A minibinder against a LytTR family transcriptional regulator

The binder covers a surface made mostly of β-strands, with a few adjoining loops, on a LytTR family transcriptional regulator from Eubacteriales. Aromatic and aliphatic side chains lie here beside glutamates, lysines and serines. The 84-residue minibinder meets them with its first helix, the following loop and the start of its second helix.

Target sequence: MRVNIIENSDTKEIFAEIHCTEVTAEVRRLESYIANFDGRIKGECDREVCYVEIKDILYFESVDNKTFIYTEDKVLTAELRLYEIEKKLSERDFFRCSKSVVVNIGKIVKLKPEISRNIIATLDNGESVVISRRYVPELKRIIGAED

Starting binder sequence: QLEREVLVAKAERLHNGIRLGHYNRIAARILQEALGLTPEQIRRAQVYRRDGRLFVEVDGRTFVRDLADLADPNRPIRFRPYRR

Folding the sequences together gives this model.
């Protein structure tokens, strides 16, 4: 399978075309993976159902059996535990960075090591979150960094 | 409200002092509004937890609120000067 990227300043949103000789089940599965790229997570805010686009999520946090969803400027709750979120988002650059947090790696703009061997991650909204030292080795493997 | 729950959760899990500019954005906005902080003060403000209380320190002044009071939805979100 060959993939081309075409950059055009007039393009309003990402779109994709699948060129194939025949629409097979494999082609349909690929179509589904592409269509779910901008998937959403069901959340709750003020007792109302709210859907949040996964690309807008900064991190999830578990507090007293409640899961918070943080975006740039909003918070919601989810009826998912962190391990379920990890599995659901395993292909979308989310990483469990502590016992209580799953972070969107794509939202990290800076990593700063501490003497404790934790890493402080700065997110694109300015917030800092802690990557606990136990999780640091896997983070380095995922991002291909040695520092 | 959910935002108040965030403030309490972040305060309870605050182990070290942090600059308000790096704190959770929702919690930071609530603190900024409650204290009337300017953008310059936000860059300098420190937030820390001690003895079940949340402290905000800025420009040599310290403000405090008990976490139990923050957690009570029937109490307004207010801070008082800390003198002792």
């Amino acid at each position: 399978m060959r993939v081309n990227i075409i950059e055009n300043s007039d393009t309003k949103e990402i779109f994709a075309e699948i060129h194939c000789t025949e629409v097979t089940a494999e082609v349909r599965r690929l179509e589904s993976y592409i269509a779910n790229f901008d998937g959403r997570i069901k959340g709750e805010c003020d007792r109302e159902v709210c859907y949040v686009e996964i690309k807008d999520i900064l991190y999830f946090e578990s507090v007293d059996n409640k899961t918070f969803i943080y975006t740039e400027d909003k918070v919601l709750t989810a009826e998912l535990r962190l391990y379920e979120i990890e599995k659901k988002l395993s292909e979308r650059d989310f990483f469990r960075c502590s016992k209580s947090v799953v972070v969107n790696i794509g939202k990290i703009v800076k990593l700063k090591p501490e003497i404790s061997r934790n890493i402080i991650a700065t997110l694109d909204n300015g917030e800092s979150v802690v990557i606990s030292r136990r999780y640091v080795p896997e983070l380095k493997r995922i991002i291909g960094a040695e520092d | 409200q959910l935002e108040r729950e965030v403030l309490v959760a972040k305060a309870e899990r605050l182990h070290n002092g942090i600059r308000l500019g790096h704190y959770n954005r929702i919690a930071a906005r609530i603190l900024q509004e409650a204290l009337g902080l300017t953008p310059e003060q936000i860059r300098r403000a420190q937030v820390y937890r001690r003895d079940g209380r949340l402290f905000v320190e800025v420009d040599g002044r310290t403000f405090v609120r008990d976490l139990a009071d923050l957690a009570d939805p029937n109490r307004p979100i207010r801070f008082r000067p800390y003198r002792r």

All structures and binding effects here are computed rather than measured, and may be mistaken. Each design makes one mutation in the current lead, the best binder up to that point.

1. L2E changes a leucine early in the binder's first helix that rests on target F68, V75, L76 and T77. Relative to the starting binder, predicted binding deteriorates sharply. No reliable pose emerges, probably because a carboxylate is costly to bury against this largely nonpolar patch.

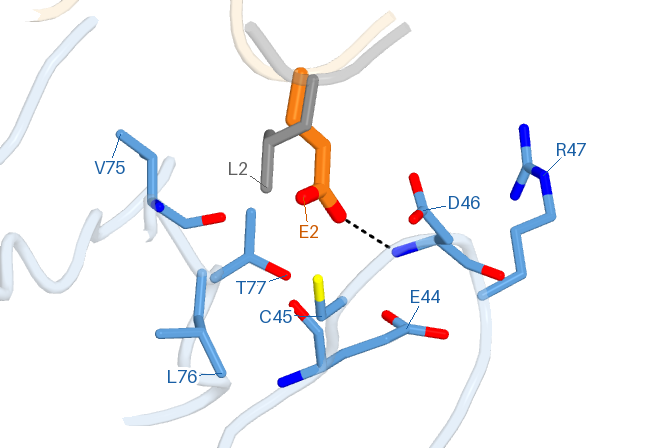
L2E near target E44, C45, D46, R47, V75, L76 and T77, with the old side chain gray, the new one orange and target residues blue. Only one of the repeated predictions is pictured each time, with dashes for its possible hydrogen bonds; some don't hold up in repeat predictions, and the text doesn't count them.

2. H22I replaces a binder loop histidine that hydrogen-bonds to target S128 and the G126 backbone, and also pairs backbone to backbone with S128. If tested, this design is expected to come out far behind the current lead. Its placement is uncertain. Isoleucine cannot form side-chain hydrogen bonds, which may leave the loop poorly anchored.

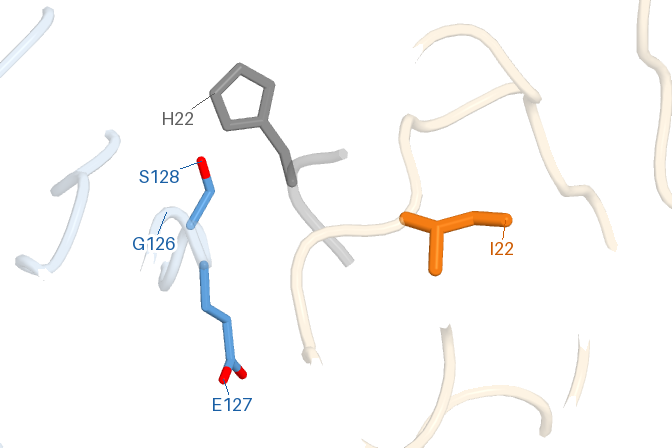
H22I laid onto the earlier design's pose, beside target G126, E127 and S128.

3. E5M changes the first-helix glutamate that forms a salt bridge with target K66. Carrying it, the modelled complex appears much less stable than that of the current lead. Methionine lies against target K66 and F68. Binder R13 and R25 gain packing on target V63 and E127 respectively, while binder N24 loses its hydrogen bond to E127. The added packing apparently cannot repay the lost polar interactions.

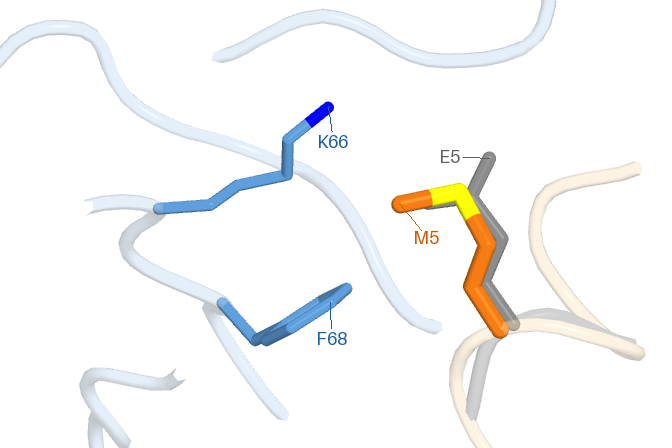
E5M with target K66 and F68.

4. R13H replaces a first-helix arginine that lies against target E61, forms a salt bridge with it and hydrogen-bonds to target S100. The prediction is a regression from the current lead. Histidine hydrogen-bonds to E61 and touches both it and target V63, with some packing shifts elsewhere along the helix. The salt bridge and S100 bond are gone, suggesting that arginine's charge and reach matter.

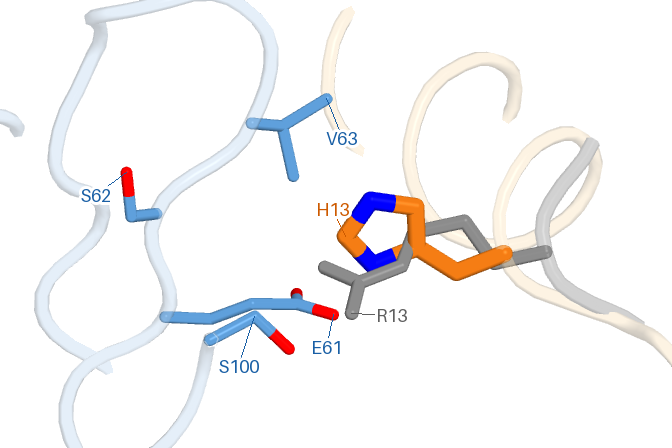
R13H with target E61, S62, V63 and S100.

5. G21K puts lysine in place of a binder loop glycine that only grazes target G126. The model indicates improved binding, and this design becomes the current lead. Lysine also makes little contact, while binder R13 gains packing on target V63 and binder H22 loses a hydrogen bond to target S128, keeping the backbone pairing. These contacts do not readily explain the gain.

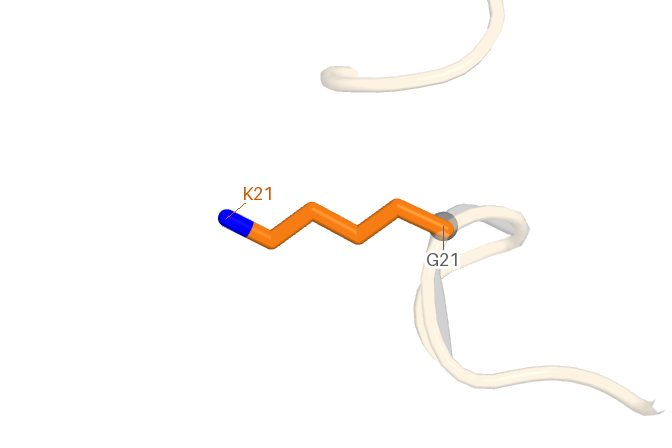
G21K, with no target residue close enough to be drawn.

6. V6L, made with G21K in place, enlarges a first-helix valine seated among target F68, Y70 and V75. Against the current lead, computed binding deteriorates greatly. The binder finds no dependable pose. Leucine is also hydrophobic, so the likely difficulty is fitting a longer side chain into this space.

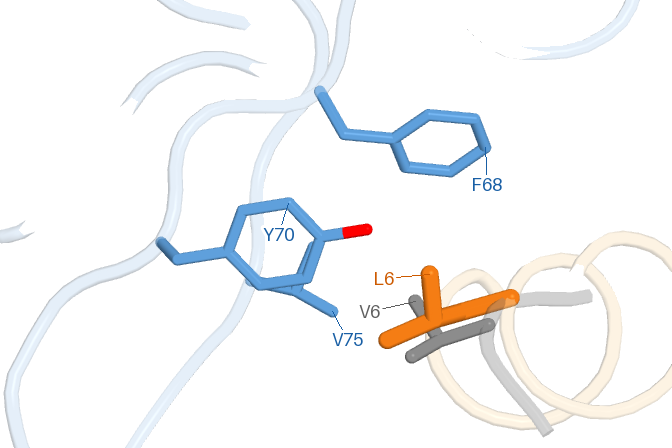
V6L with target F68, Y70 and V75.

7. E5F substitutes an aromatic ring for the binder glutamate paired with target K66. In a test, it is predicted to fall well behind the current lead. No trustworthy complex results. As with methionine, the charge pairing is removed, and the nonpolar target residues nearby seem to offer no adequate substitute.

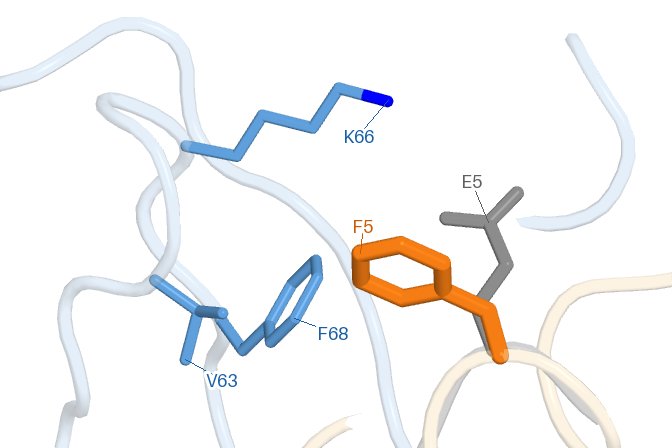
E5F with target V63, K66 and F68.

8. A9H changes a first-helix alanine that touches target V63. With this mutation, the modelled complex appears more stable than that of the current lead, so A9H is carried forward alongside G21K. Histidine keeps the V63 contact, adds packing on target F68 and hydrogen-bonds to target E61 and Y70. Its flat ring and polar nitrogens plausibly suit this boundary between nonpolar and polar surface. Binder R13 loses its V63 contact, and binder E12 no longer lies near the like-charged target D64, which may ease repulsion.

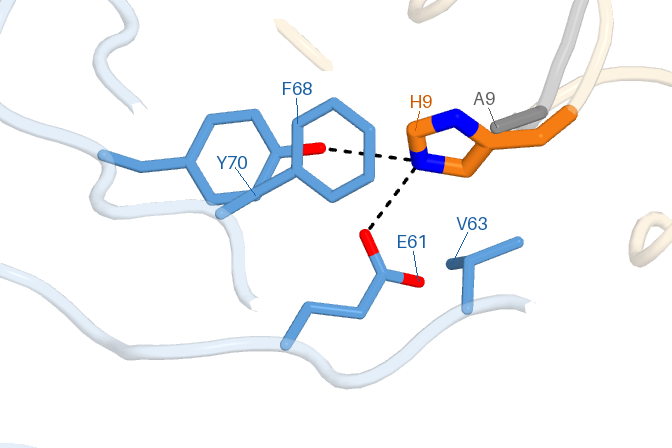
A9H with target E61, V63, F68 and Y70.

9. E5L exchanges the binder's salt-bridge partner for target K66 with a leucine. The computed result is a large regression from the current lead. Leucine makes no persistent contact with the target. Since it generally sits well in helices, the missing salt bridge is a likelier cause than a disturbed helix.

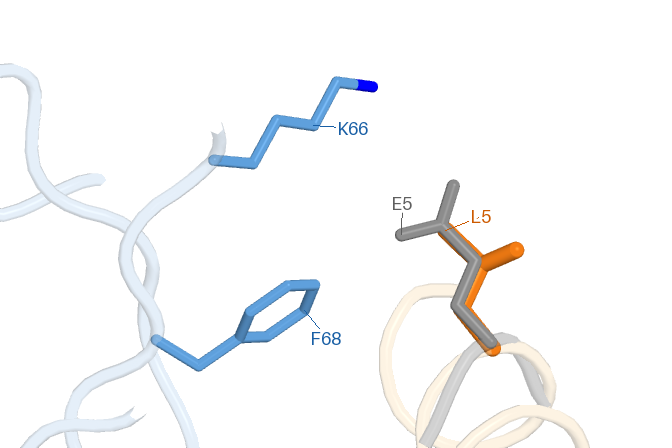
E5L with target K66 and F68.

10. K10R alters a first-helix lysine that hydrogen-bonds to target Y59, forms a salt bridge with target E61 and leans on target Y70. The model reports severely impaired binding. It gives no convincing pose, although the positive charge is retained. The broad guanidinium group may not fit where lysine's compact amino group does.

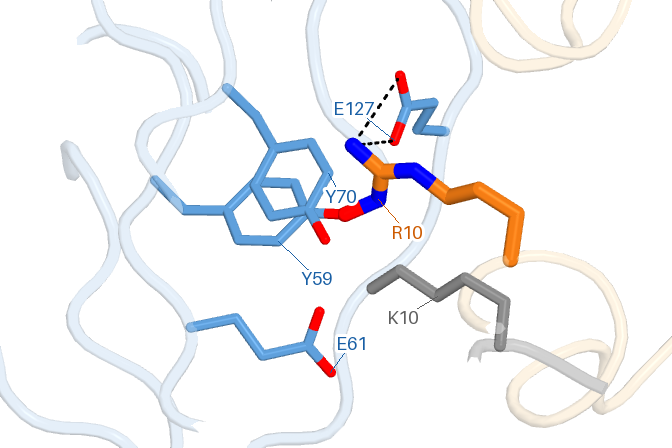
K10R with target Y59, E61, Y70 and E127.

11. R25G removes a side chain at the start of the binder's second helix that rests against target N125. Compared with the current lead, predicted binding drops steeply. The bound arrangement is unresolved. Lost packing could be responsible, as could glycine's tendency to loosen a helix, and this design cannot separate the two.

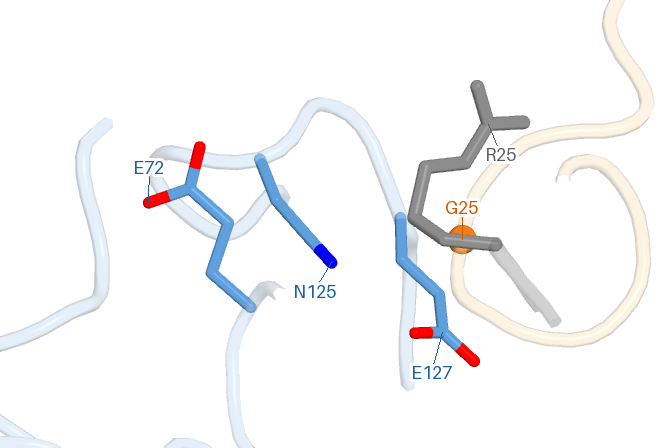
R25G with target E72, N125 and E127.

12. N24V replaces the binder loop asparagine that hydrogen-bonds to target Y59 and E127 and also lies against E127. Put to the test, it would be expected to trail the current lead by a wide margin. The binder cannot be placed with confidence. Valine's side chain has nothing to offer a hydroxyl or carboxylate, so the loss of those bonds is the probable cause.

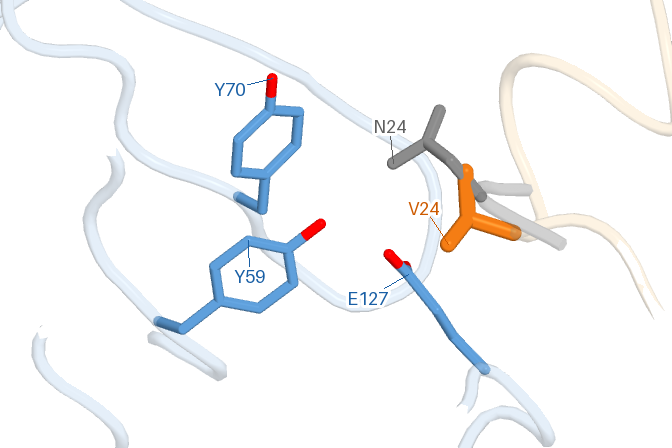
N24V laid onto the earlier design's pose, beside target Y59, Y70 and E127.

13. V6I adds one carbon to the binder valine that contacts target F68, Y70 and V75. The computed complex carrying it looks far less stable than that of the current lead. No pose is well supported. Isoleucine keeps valine's β-branching yet fares poorly like leucine, which points to a tight size limit.

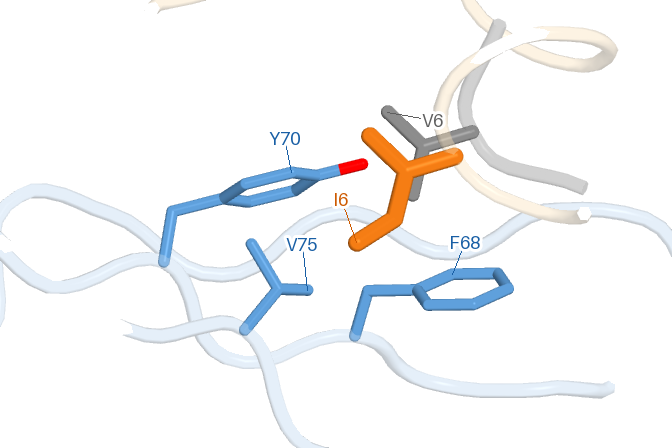
V6I with target F68, Y70 and V75.

14. R13P changes the binder arginine that now forms a salt bridge with target E61 and hydrogen-bonds to target S100 and the S62 backbone. This is a major predicted step back from the current lead. There is no reliable model of its contacts. Proline, like histidine, lacks arginine's reach and dependable charge, and it probably disrupts the first helix as well.

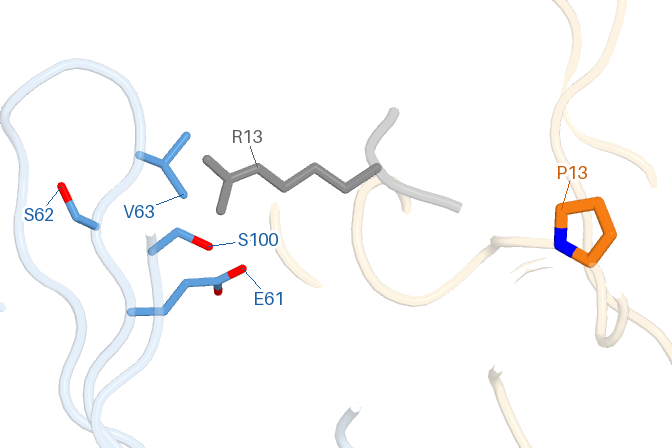
R13P laid onto the earlier design's pose, beside target E61, S62, V63 and S100.

15. K10N puts a short neutral amide in place of the binder lysine that engages target Y59, E61 and Y70. The calculation gives greatly weakened binding. The pose is again uncertain. Asparagine cannot form the salt bridge, and together with K10R this suggests that the position needs both lysine's charge and its shape.

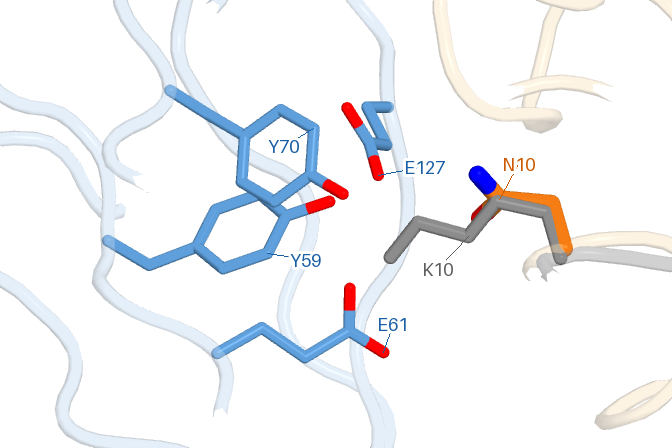
K10N laid onto the earlier design's pose, beside target Y59, E61, Y70 and E127.

16. H22T changes the binder histidine that hydrogen-bonds to the target's G126 backbone and pairs through its own backbone with target S128. If tested, it is predicted to finish behind the current lead. Threonine keeps the S128 pairing but loses the G126 bond. Binder R13 also loses its bond to target S62, and binder I26 its contact with target Y70. The histidine side chain may therefore help seat the wider interface.

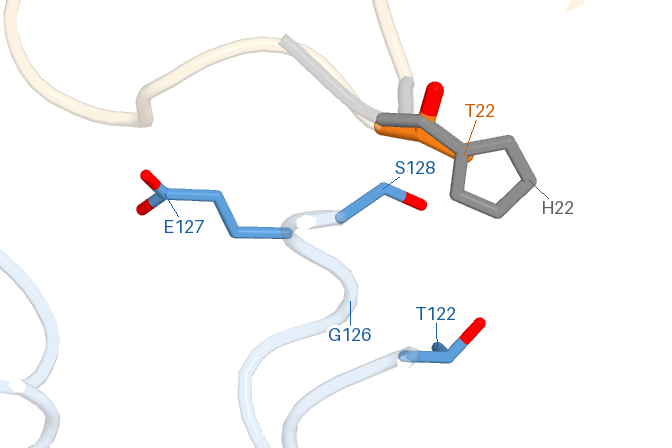
H22T with target T122, G126, E127 and S128.

17. H22L places leucine at the same binder position, where histidine bonds to the backbone of target G126 and S128. With it, the predicted complex appears much less stable than that of the current lead. No credible pose is found. Both leucine and isoleucine cost more than threonine, suggesting that this spot tolerates a small polar residue better than a bulky nonpolar one.

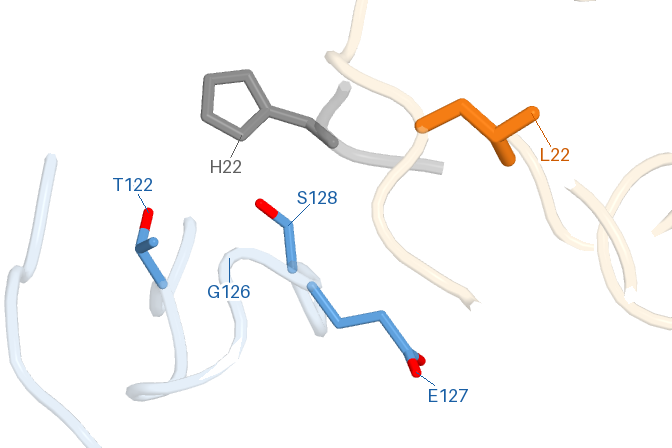
H22L with target T122, G126, E127 and S128.

The best binder overall is design 8, which carries G21K and A9H. It is predicted to bind better than the starting binder, and its interface is modelled with confidence.

Final binder sequence: QLEREVLVHKAERLHNGIRLKHYNRIAARILQEALGLTPEQIRRAQVYRRDGRLFVEVDGRTFVRDLADLADPNRPIRFRPYRR

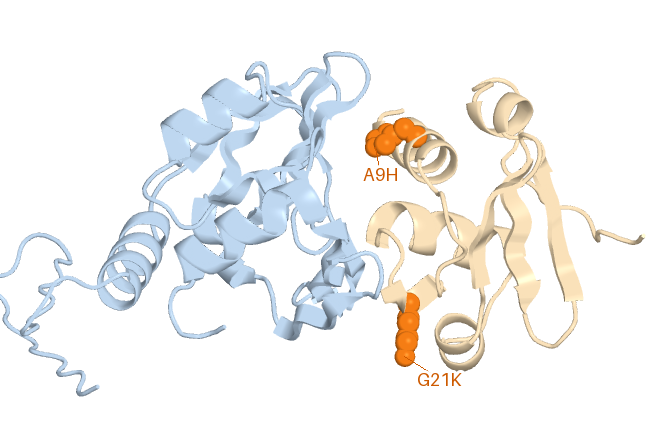
The whole final complex, with the target pale blue, the binder pale orange and the side chains that differ from the start as orange spheres.

The predictions favor a first helix that fits closely over the target's nonpolar patch around F68 and V75. That means a hydrophobic residue such as leucine at binder position 2, and valine rather than anything larger at position 6. Beside these, they favor glutamate at binder position 5 to pair with target K66. Around target E61, the preferred binder residues are histidine at 9, which both packs and hydrogen-bonds, lysine at 10 and arginine at 13.

In the binder loop, the predictions favor histidine at 22 and asparagine at 24, which together hydrogen-bond along target G126 to S128 and to Y59. Lysine is preferred to glycine at 21, for unclear reasons. Binder R25 rests on target N125, and binder I26 on target Y70, K74 and V75, although I26 itself is untested. The changes to avoid, as modelled, are a negative charge at binder position 2, extra bulk at 6, nonpolar replacements at 5, 22 and 24, altered shape or charge at 10 and 13, and helix-destabilizing residues such as proline at 13 or glycine at 25.